The binder covers a strand along the edge of a target sheet, the turn and strand that precede it, and a separate loop rich in acidic residues. This surface belongs to a T9SS type A sorting domain-containing protein from a Calditrichota bacterium. All structures and binding outcomes here are computed predictions, not assay measurements.

Target sequence: MFATDAESFYILKFDSTATAIEADPQLPEAVVLQRNYPNPFNPSTTIEFSLPKHYDAELNIFDAQGRMVETLLADRLSAGTYQVEWNAARYASGVYFYQLRLRDSGAGAAPKIVETRKLLFLK

Starting minibinder, 66 residues: DPIRRFSVIAEITLGGRTILRVRQRYRARRSRYRRQLRRRRRRMRALFEDMAARRGARLRVYVEDD

Folding the sequences together gives this model.
């Protein structure tokens, strides 16, 4: 139960000022890492993901041997829908992987969310 | 006072290419709509200006009516 509409069930004492949220965010419901597009790609692809809240986020690219070849994003991110471009022109054609790693900033030793998907770069 | 929907978008562009785009969606009462557009645009800029600067990239923030 989230706080964005928590006041909707306290109707006995409400007027518009008691529930006045100046703007109500429409947040994603969950972490979702989408399939990249286009795939296969040459030389650029878009990686899309959604965040329901703040996270410390990393988006990393690995080669077929599991070696990290690039970090596309390493920042604290707010809730929202994100699109990140990868330009692979300097790399060899082949299979790569993109990995979204998320840590909950507010929970200390918070659980880590890790999602990984495959890319196909064809020059 | 009807509800209006809008999105605030930040785009980070390097060398004429958009390398990152983020969308945050909102609802607001029509009577507060214009003020909320300005406020949410300003906040989005504040959230991403350091990221753009660290990358040597340009930040553009704008609003779309949904």
């Amino acid at each position: 139960m989230f706080a964005t509409d928590a006041e909707s069930f306290y109707i006995l004492k409400f007027d518009s000022t008691a529930t006045a949220i100046e703007a109500d965010p429409q947040l994603p419901e969950a972490v979702v890492l989408q399939r990249n597009y286009p795939n296969p790609f040459n030389p650029s692809t878009t990686i899309e993901f959604s965040l329901p809240k703040h996270y410390d986020a990393e988006l990393n690219i690995f080669d077929a041997q599991g070696r990290m070849v690039e970090t596309l994003l390493a920042d604290r991110l707010s809730a929202g829908t994100y699109q990140v471009e990868w330009n692979a022109a300097r790399y060899a054609s082949g299979v790569y992987f993109y990995q979204l790693r998320l840590r909950d900033s507010g929970a200390g030793a918070a659980p880590k969310i890790v999602e990984t998907r495959k890319l196909l770069f064809l020059k | 006072d009807p509800i209006r929907r809008f999105s605030v978008i930040a785009e980070i562009t390097l060398g004429g290419r958009t390398i990152l785009r983020v969308r945050q969606r909102y609802r607001a009462r029509r009577s507060r709509y214009r003020r909320q557009l300005r406020r949410r645009r300003r906040r989005m800029r504040a959230l991403f200006e350091d990221m753009a600067a660290r990358r040597g990239a340009r930040l553009r923030v704008y609003v779309e009516d949904d």

The binder's second strand pairs its backbone with target Glu85, Gln83 and Thr81, then with target Gln26 and Asp24. Its helix reaches from target Glu22 and Ala23 to target Leu72, Leu73 and Asp75. Each round mutates the best design so far, called the incumbent. Residues belong to the binder unless marked as the target's.

## Round 1: Tyr26 and Arg54

What do Tyr26 to Met and Arg54 to Asn do to binding? Predicted binding becomes much weaker, so the starting design stays.

Tyr26 rests against target Ala23 and Pro25, and Arg54 forms a salt bridge with target Asp75. The variant cannot be placed reliably, so its contacts are unknown. Losing a ring against proline, a charge pair, or both could be responsible.

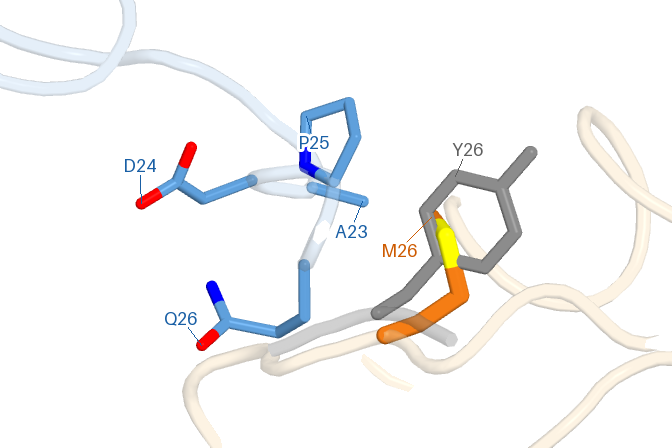
Tyr26 to Met, overlaid on the earlier pose, with the old side chain gray, the new one orange, and target Ala23, Asp24, Pro25 and Gln26 blue. Dashes in these pictures mark polar contacts in a single prediction; some don't hold up in repeat predictions, and the text doesn't count them.

## Round 2: Arg25 and Arg55

With Arg25 to Pro and Arg55 to Lys, does the binder hold more tightly or more loosely? Far more loosely, the prediction says.

Proline has no backbone NH to donate, which probably explains the lost hydrogen bond to target Gln26, though Pro25 touches target Gln26 and Leu27. The pose shifts, Lys55 lacks the arginine's bond to target Leu72, and Arg21 loses a hydrogen bond to target Gln83.

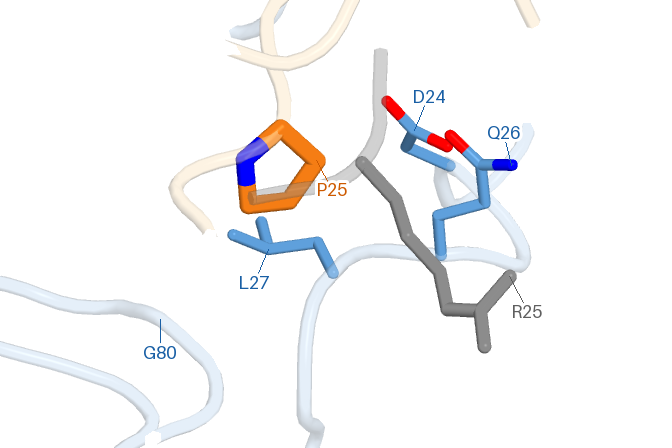
Arg25 to Pro, with target Asp24, Gln26, Leu27 and Gly80.

## Round 3: Arg23 and Gln36

How does Arg23 to Ser with Gln36 to Arg stack up against the incumbent? Far behind it in modelled binding.

Ser23 keeps the backbone bond to target Thr81. Arg36 still lies against target Glu22 and Ala23 and adds a salt bridge to the glutamate. These contacts do not explain the drop.

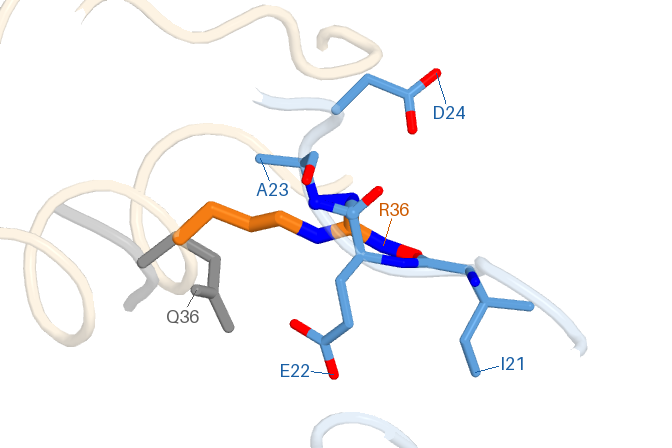
Gln36 to Arg, beside target Ile21, Glu22, Ala23 and Asp24.

## Round 4: Arg21 and Arg54

Would Arg21 to Tyr and Arg54 to Asn disrupt binding? Yes, severe disruption is predicted.

In the incumbent, Arg21 hydrogen-bonds to target Gln83 and Arg54 pairs with target Asp75. No dependable pose emerges for the variant. Both designs with Asn54 fare badly, which casts suspicion on the missing positive charge, but each has a second mutation.

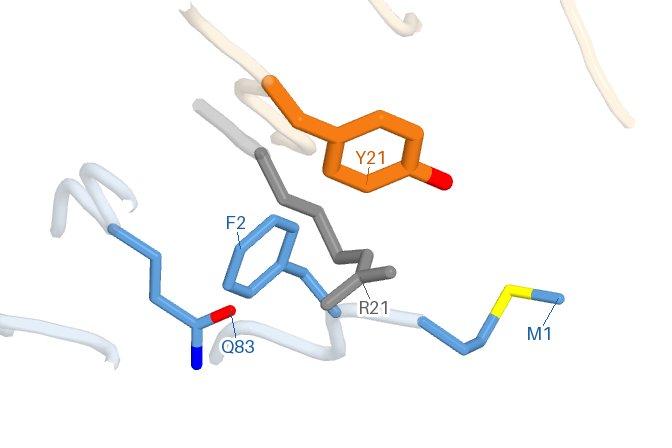
Arg21 to Tyr, with target Met1, Phe2 and Gln83.

## Round 5: Ile19 and Arg40

Are Ile19 to Gln and Arg40 to Phe a help, a hindrance, or neither? A hindrance to predicted binding.

Gln19 preserves the backbone pairing with target Glu85. Phe40 leans on target Ala23 but cannot make arginine's hydrogen bond to its backbone, and Met51 loses touch with target Leu73. Glutamine also favors strands less than isoleucine does, so either mutation may contribute.

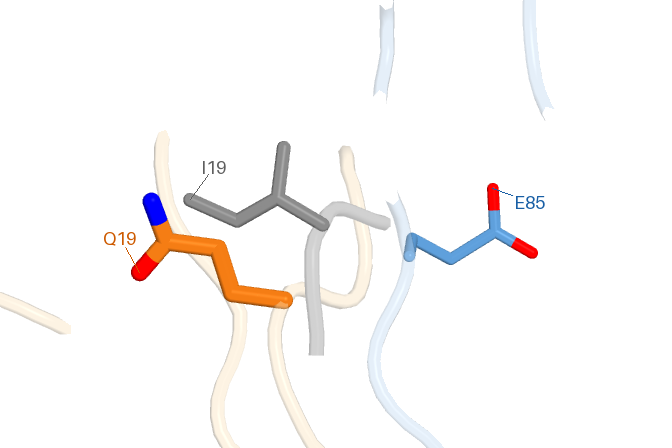
Ile19 to Gln, next to target Glu85.

## Round 6: Val22 and Arg40

Do Val22 to Leu and Arg40 to Lys leave affinity intact? No, computed affinity drops.

Leu22 reaches target Gly80 as well as target Tyr82, but Phe48 comes away from that tyrosine and Met51 from target Leu73. The longer leucine may crowd the helix. Lys40 only grazes target Ala23, without the former hydrogen bond.

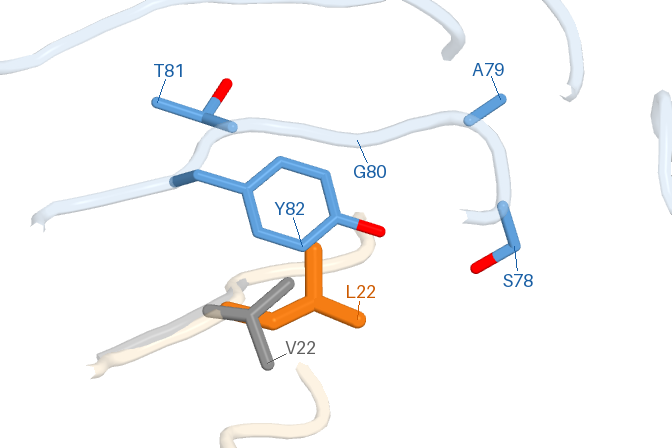
Val22 to Leu, with the target stretch from Ser78 to Tyr82.

## Round 7: Ile19 and Arg55

What consequence do Ile19 to Met and Arg55 to Ile have? Binding is expected to become much weaker.

Ile19 pairs with target Glu85, and Arg55 bonds to the backbone of target Leu72. An isoleucine side chain cannot donate that bond, which is one possible cause, but the variant's placement is too uncertain to show new contacts.

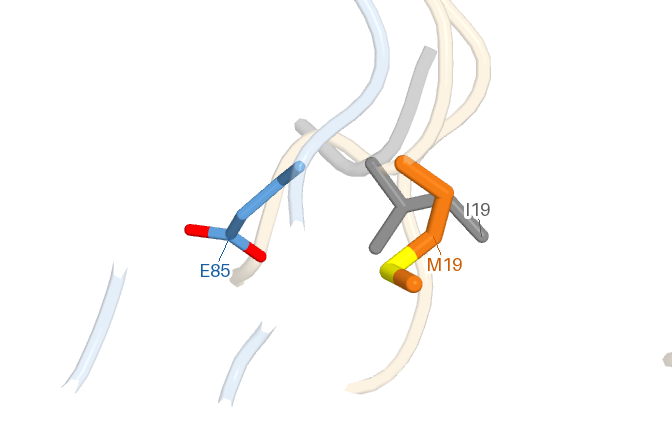
Ile19 to Met, overlaid on the earlier pose beside target Glu85.

## Round 8: Arg17 and Arg40

Do Arg17 to Val and Arg40 to Tyr tighten or loosen the binder's hold? They loosen it greatly in the prediction, and the starting design remains the incumbent.

Tyr40 retains a hydrogen bond to the backbone of target Ala23. Val17 gives up the salt bridge to target Glu85 and the bond to target Ser44. Ile19 also unpairs from target Glu85, suggesting that this end of the strand comes loose. Elsewhere, Gln36 loses target Glu22 and Arg55 loses target Leu72.

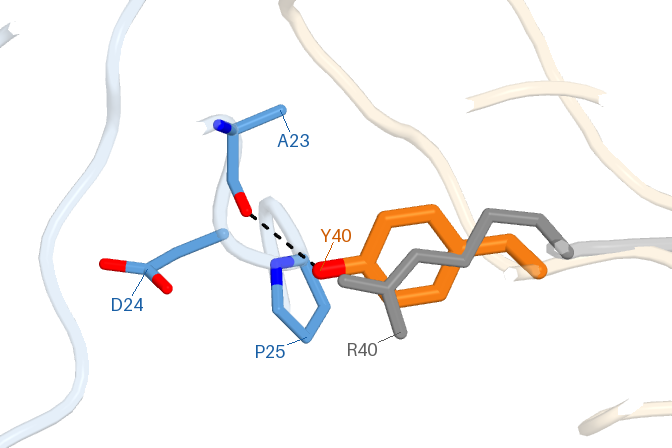
Arg40 to Tyr, near target Ala23, Asp24 and Pro25.

## Round 9: Leu20 and Leu47

Where does Leu20 to Phe with Leu47 to Glu stand against the incumbent? Ahead of it in predicted binding, and both mutations are carried forward.

Both leucines make only glancing contact with the target. Phe20 now settles against target Leu73, Tyr82 and Val84, where its larger ring seems to fill a hydrophobic patch. Glu47 hydrogen-bonds to the backbone and side chain of target Ser78, offering acceptors that leucine lacks. The gain cannot be assigned to either mutation alone.

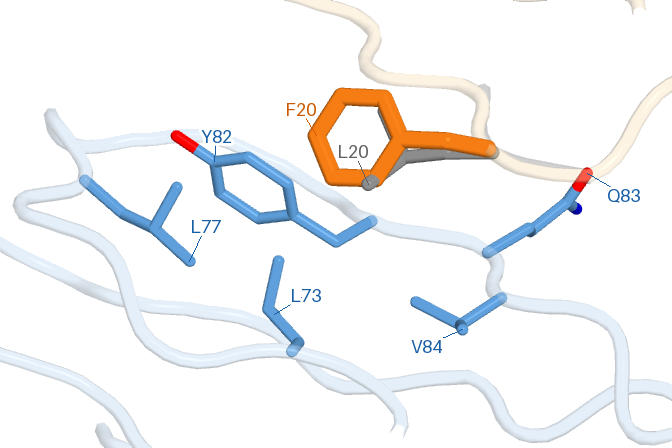
Leu20 to Phe, among target Leu73, Leu77, Tyr82, Gln83 and Val84.

## Round 10: Thr18 and Arg25

Would Thr18 to Ile and Arg25 to Lys disturb binding? No, modelled binding looks about the same, and the incumbent stays.

Either side chain at position 18 merely brushes target Glu85. Lys25 keeps the backbone bond to target Gln26, as expected of a residue that, unlike proline, retains its NH.

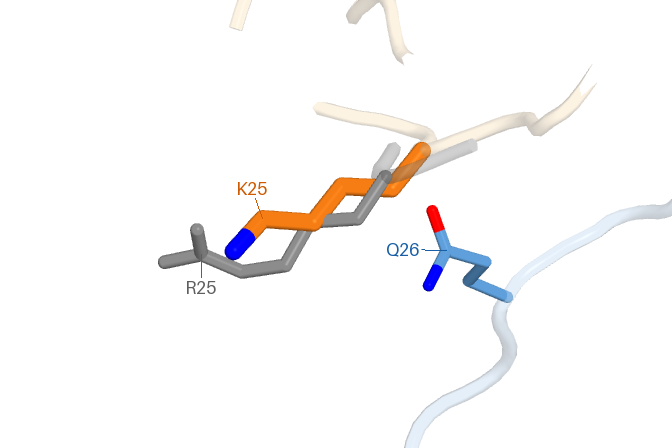
Arg25 to Lys, beside target Gln26.

## Round 11: Gln36 and Arg40

What is the verdict on Gln36 to Val and Arg40 to Leu: help, hindrance, or neither? A help to predicted binding. This variant becomes the incumbent.

Val36 keeps contact with target Glu22 but not target Ala23. Leu40 exchanges a hydrogen bond to the backbone of target Ala23 for packing against target Ile21. Covering this nonpolar residue in an acidic loop plausibly repays the lost bond. The earlier Phe, Lys and Tyr at position 40 show no such packing.

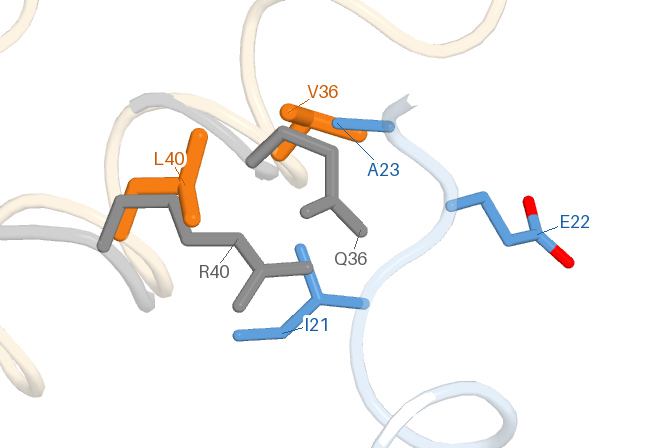
Gln36 to Val and Arg40 to Leu, with target Ile21, Glu22 and Ala23.

## Round 12: Arg32 and Val36

Is affinity intact after Arg32 to Ala and Val36 to Gln? Yes, computed affinity is about the same, and neither mutation is kept.

Ala32 loses the salt bridge that Arg32 makes with target Glu22 in the incumbent. The restored Gln36 bonds to the backbones of target Ile21 and Ala23, and Arg21 gains a bond to target Gln83, perhaps compensating. Valine therefore appears dispensable at position 36.

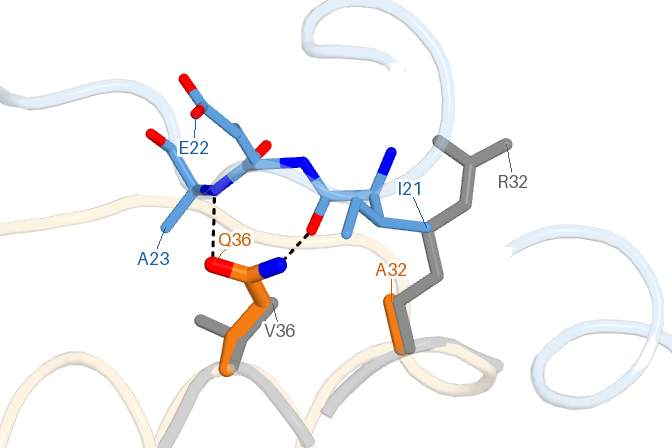
Val36 to Gln and Arg32 to Ala, with the old binder overlaid on the new pose by target Ile21, Glu22 and Ala23.

## Round 13: Arg23 and Arg25

What effect do Arg23 to Glu and Arg25 to Lys have on binding? Essentially none is predicted, so the incumbent stands.

The backbone bonds to target Thr81 and Gln26 persist, with added packing of Lys25 against target Gln26 and Val36 against target Ile21. Position 23 accepts a reversed charge here, probably because its contact runs through the main chain.

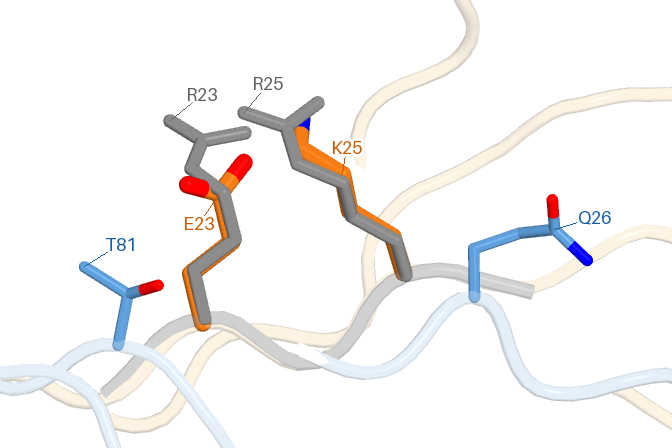
Arg25 to Lys and Arg23 to Glu, with target Gln26 and Thr81.

## Round 14: Arg25 and Arg55

Does the variant with Arg25 to Lys and Arg55 to Lys bind more tightly or more loosely? Neither; it is predicted to bind about as well and is not adopted.

Lys25 stays paired with target Gln26, and Lys55 keeps the bond to the backbone of target Leu72. Lysine can apparently serve as the donor here. That points to proline as the likelier problem in round 2, although the incumbent has since changed.

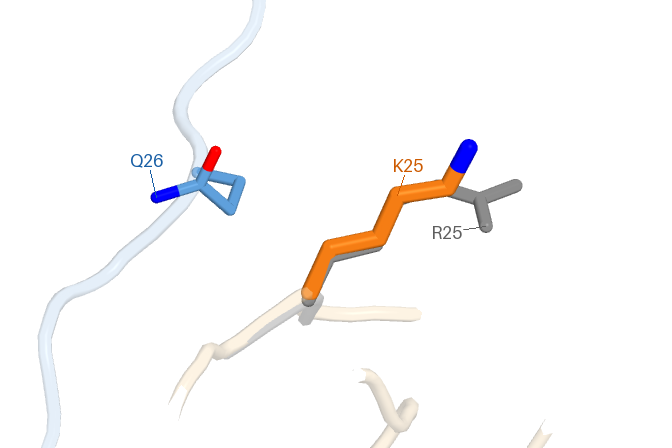
Arg25 to Lys, alongside target Gln26.

## Round 15: Arg27 and Phe48

How does Arg27 to Leu with Phe48 to Tyr compare with the incumbent? Roughly level in modelled binding, so nothing is carried forward.

Leu27 loses the salt bridge to target Asp24 but keeps the backbone pairing. Tyr48 hydrogen-bonds to target Tyr82 where phenylalanine packs against it, and Glu47 loses its bond to the backbone of target Ser78. These changes may be minor or may offset each other.

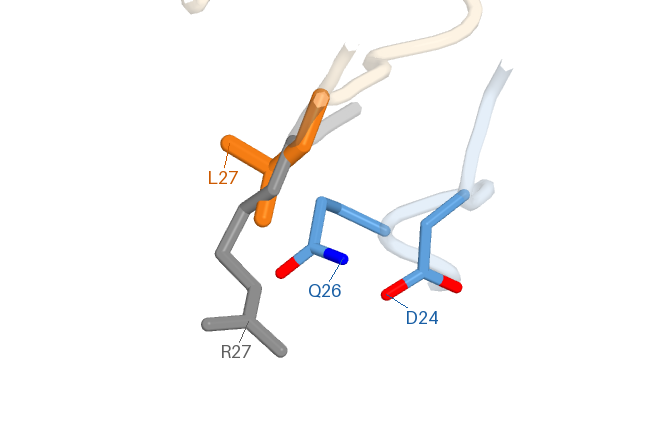
Arg27 to Leu, near target Asp24 and Gln26.

## Round 16: Arg17 and Arg21

Would Arg17 to Tyr and Arg21 to Asp disrupt binding? Yes, predicted binding weakens.

Tyr17 scarcely reaches target Glu85, and the salt bridge is gone. Asp21 keeps both backbone pairing and packing with target Gln83. Removing two positive charges and adding a negative one probably suits the neighborhood of target Glu85 poorly.

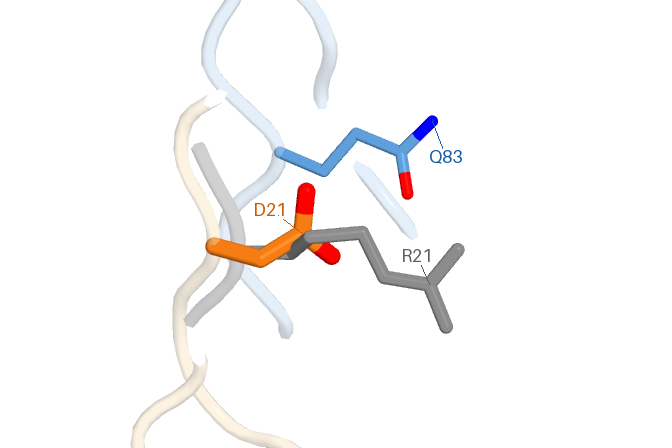
Arg21 to Asp, beside target Gln83.

## Round 17: Arg21 and Arg55

Do Arg21 to Asp and Arg55 to Ala help, hinder, or do neither? They are a large hindrance to computed binding.

Asp21 again holds its contacts with target Gln83. Ala55 cannot bond to target Leu72 and finds no lasting partner, while Ala28 parts from target Ala23. The result is consistent with a need for a long donor at position 55, though Asp21 may share the blame.

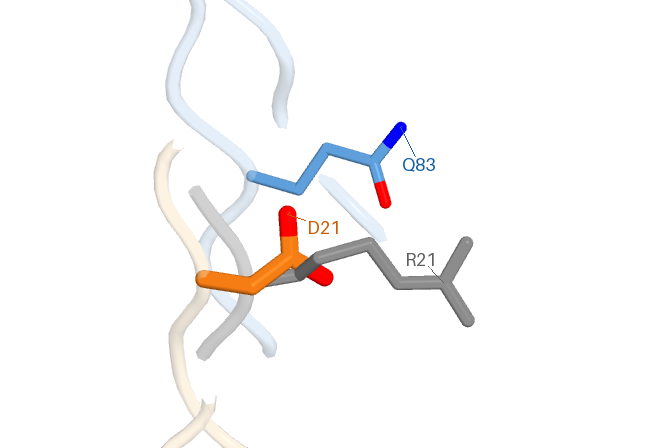
Arg21 to Asp, shown with target Gln83.

## Round 18: Arg23 and Gln24

Do Arg23 to Tyr and Gln24 to Tyr leave affinity intact? No, predicted affinity falls sharply.

Tyr23 keeps the backbone bond to target Thr81 and adds packing there. Tyr24 bonds to target Ser78 and Tyr82 and lies against target Ala79 and Gly80, but lacks glutamine's bond to the backbone of target Ala79. Glu47 also loses its bond to the backbone of target Ser78. Despite added contacts here and elsewhere, bulky rings may fit this turn poorly.

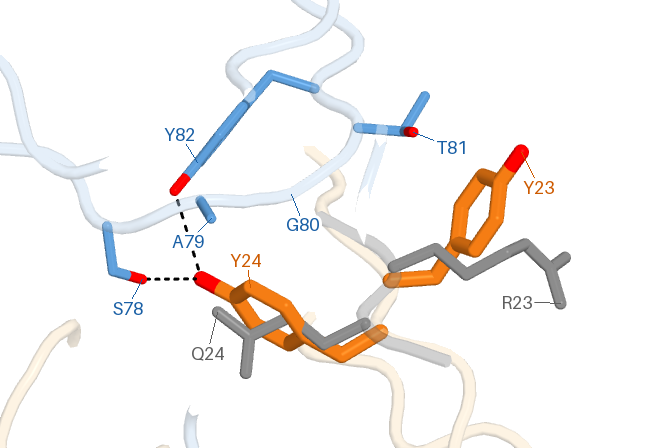
Gln24 to Tyr and Arg23 to Tyr, along the target stretch from Ser78 to Tyr82.

## What this target wants

The best design is the round 11 variant, carrying Leu20 to Phe, Gln36 to Val, Arg40 to Leu and Leu47 to Glu. It is predicted to bind far better than the start, with a confidently modelled interface.

Final sequence: DPIRRFSVIAEITLGGRTIFRVRQRYRARRSRYRRVLRRLRRRMRAEFEDMAARRGARLRVYVEDD

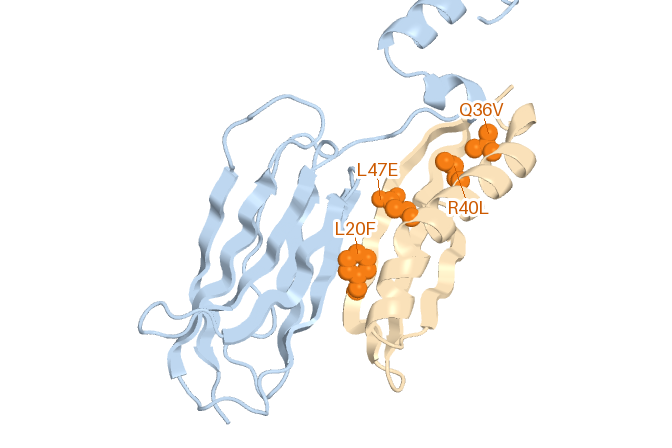
The final complex, with the target pale blue, the binder pale orange, and side chains that differ from the start as orange spheres.

The predictions favor an unbroken binder strand whose positions 19, 21, 23, 25 and 27 pair with the backbones of target Glu85, Gln83, Thr81, Gln26 and Asp24. They also favor nonpolar cover in two places. Phe20, Val22 and Phe48 gather around target Tyr82, with Phe20 also reaching target Leu73 and Val84. Leu40 meets target Ile21, joined by Arg39 and Arg43.

Around these patches, the favored side chains are polar: Gln24 and Glu47 for hydrogen bonds at target Ser78 and Ala79, Arg17 and Arg54 for positive charge opposite target Glu85 and Asp75, and arginine or lysine at position 55 for the backbone of target Leu72. The salt bridges from Arg27 and Arg32 appear more negotiable.

The predictions disfavor proline in the paired strand and variants that remove the positive charge at 17, 21, 54 or 55. Variants that enlarge Val22 or Gln24, replace Ile19 or Tyr26, or combine Ser23 with Arg36 also fall behind. Because every mutation comes with a partner, these preferences are inferences, and extra contacts alone do not ensure stronger predicted binding.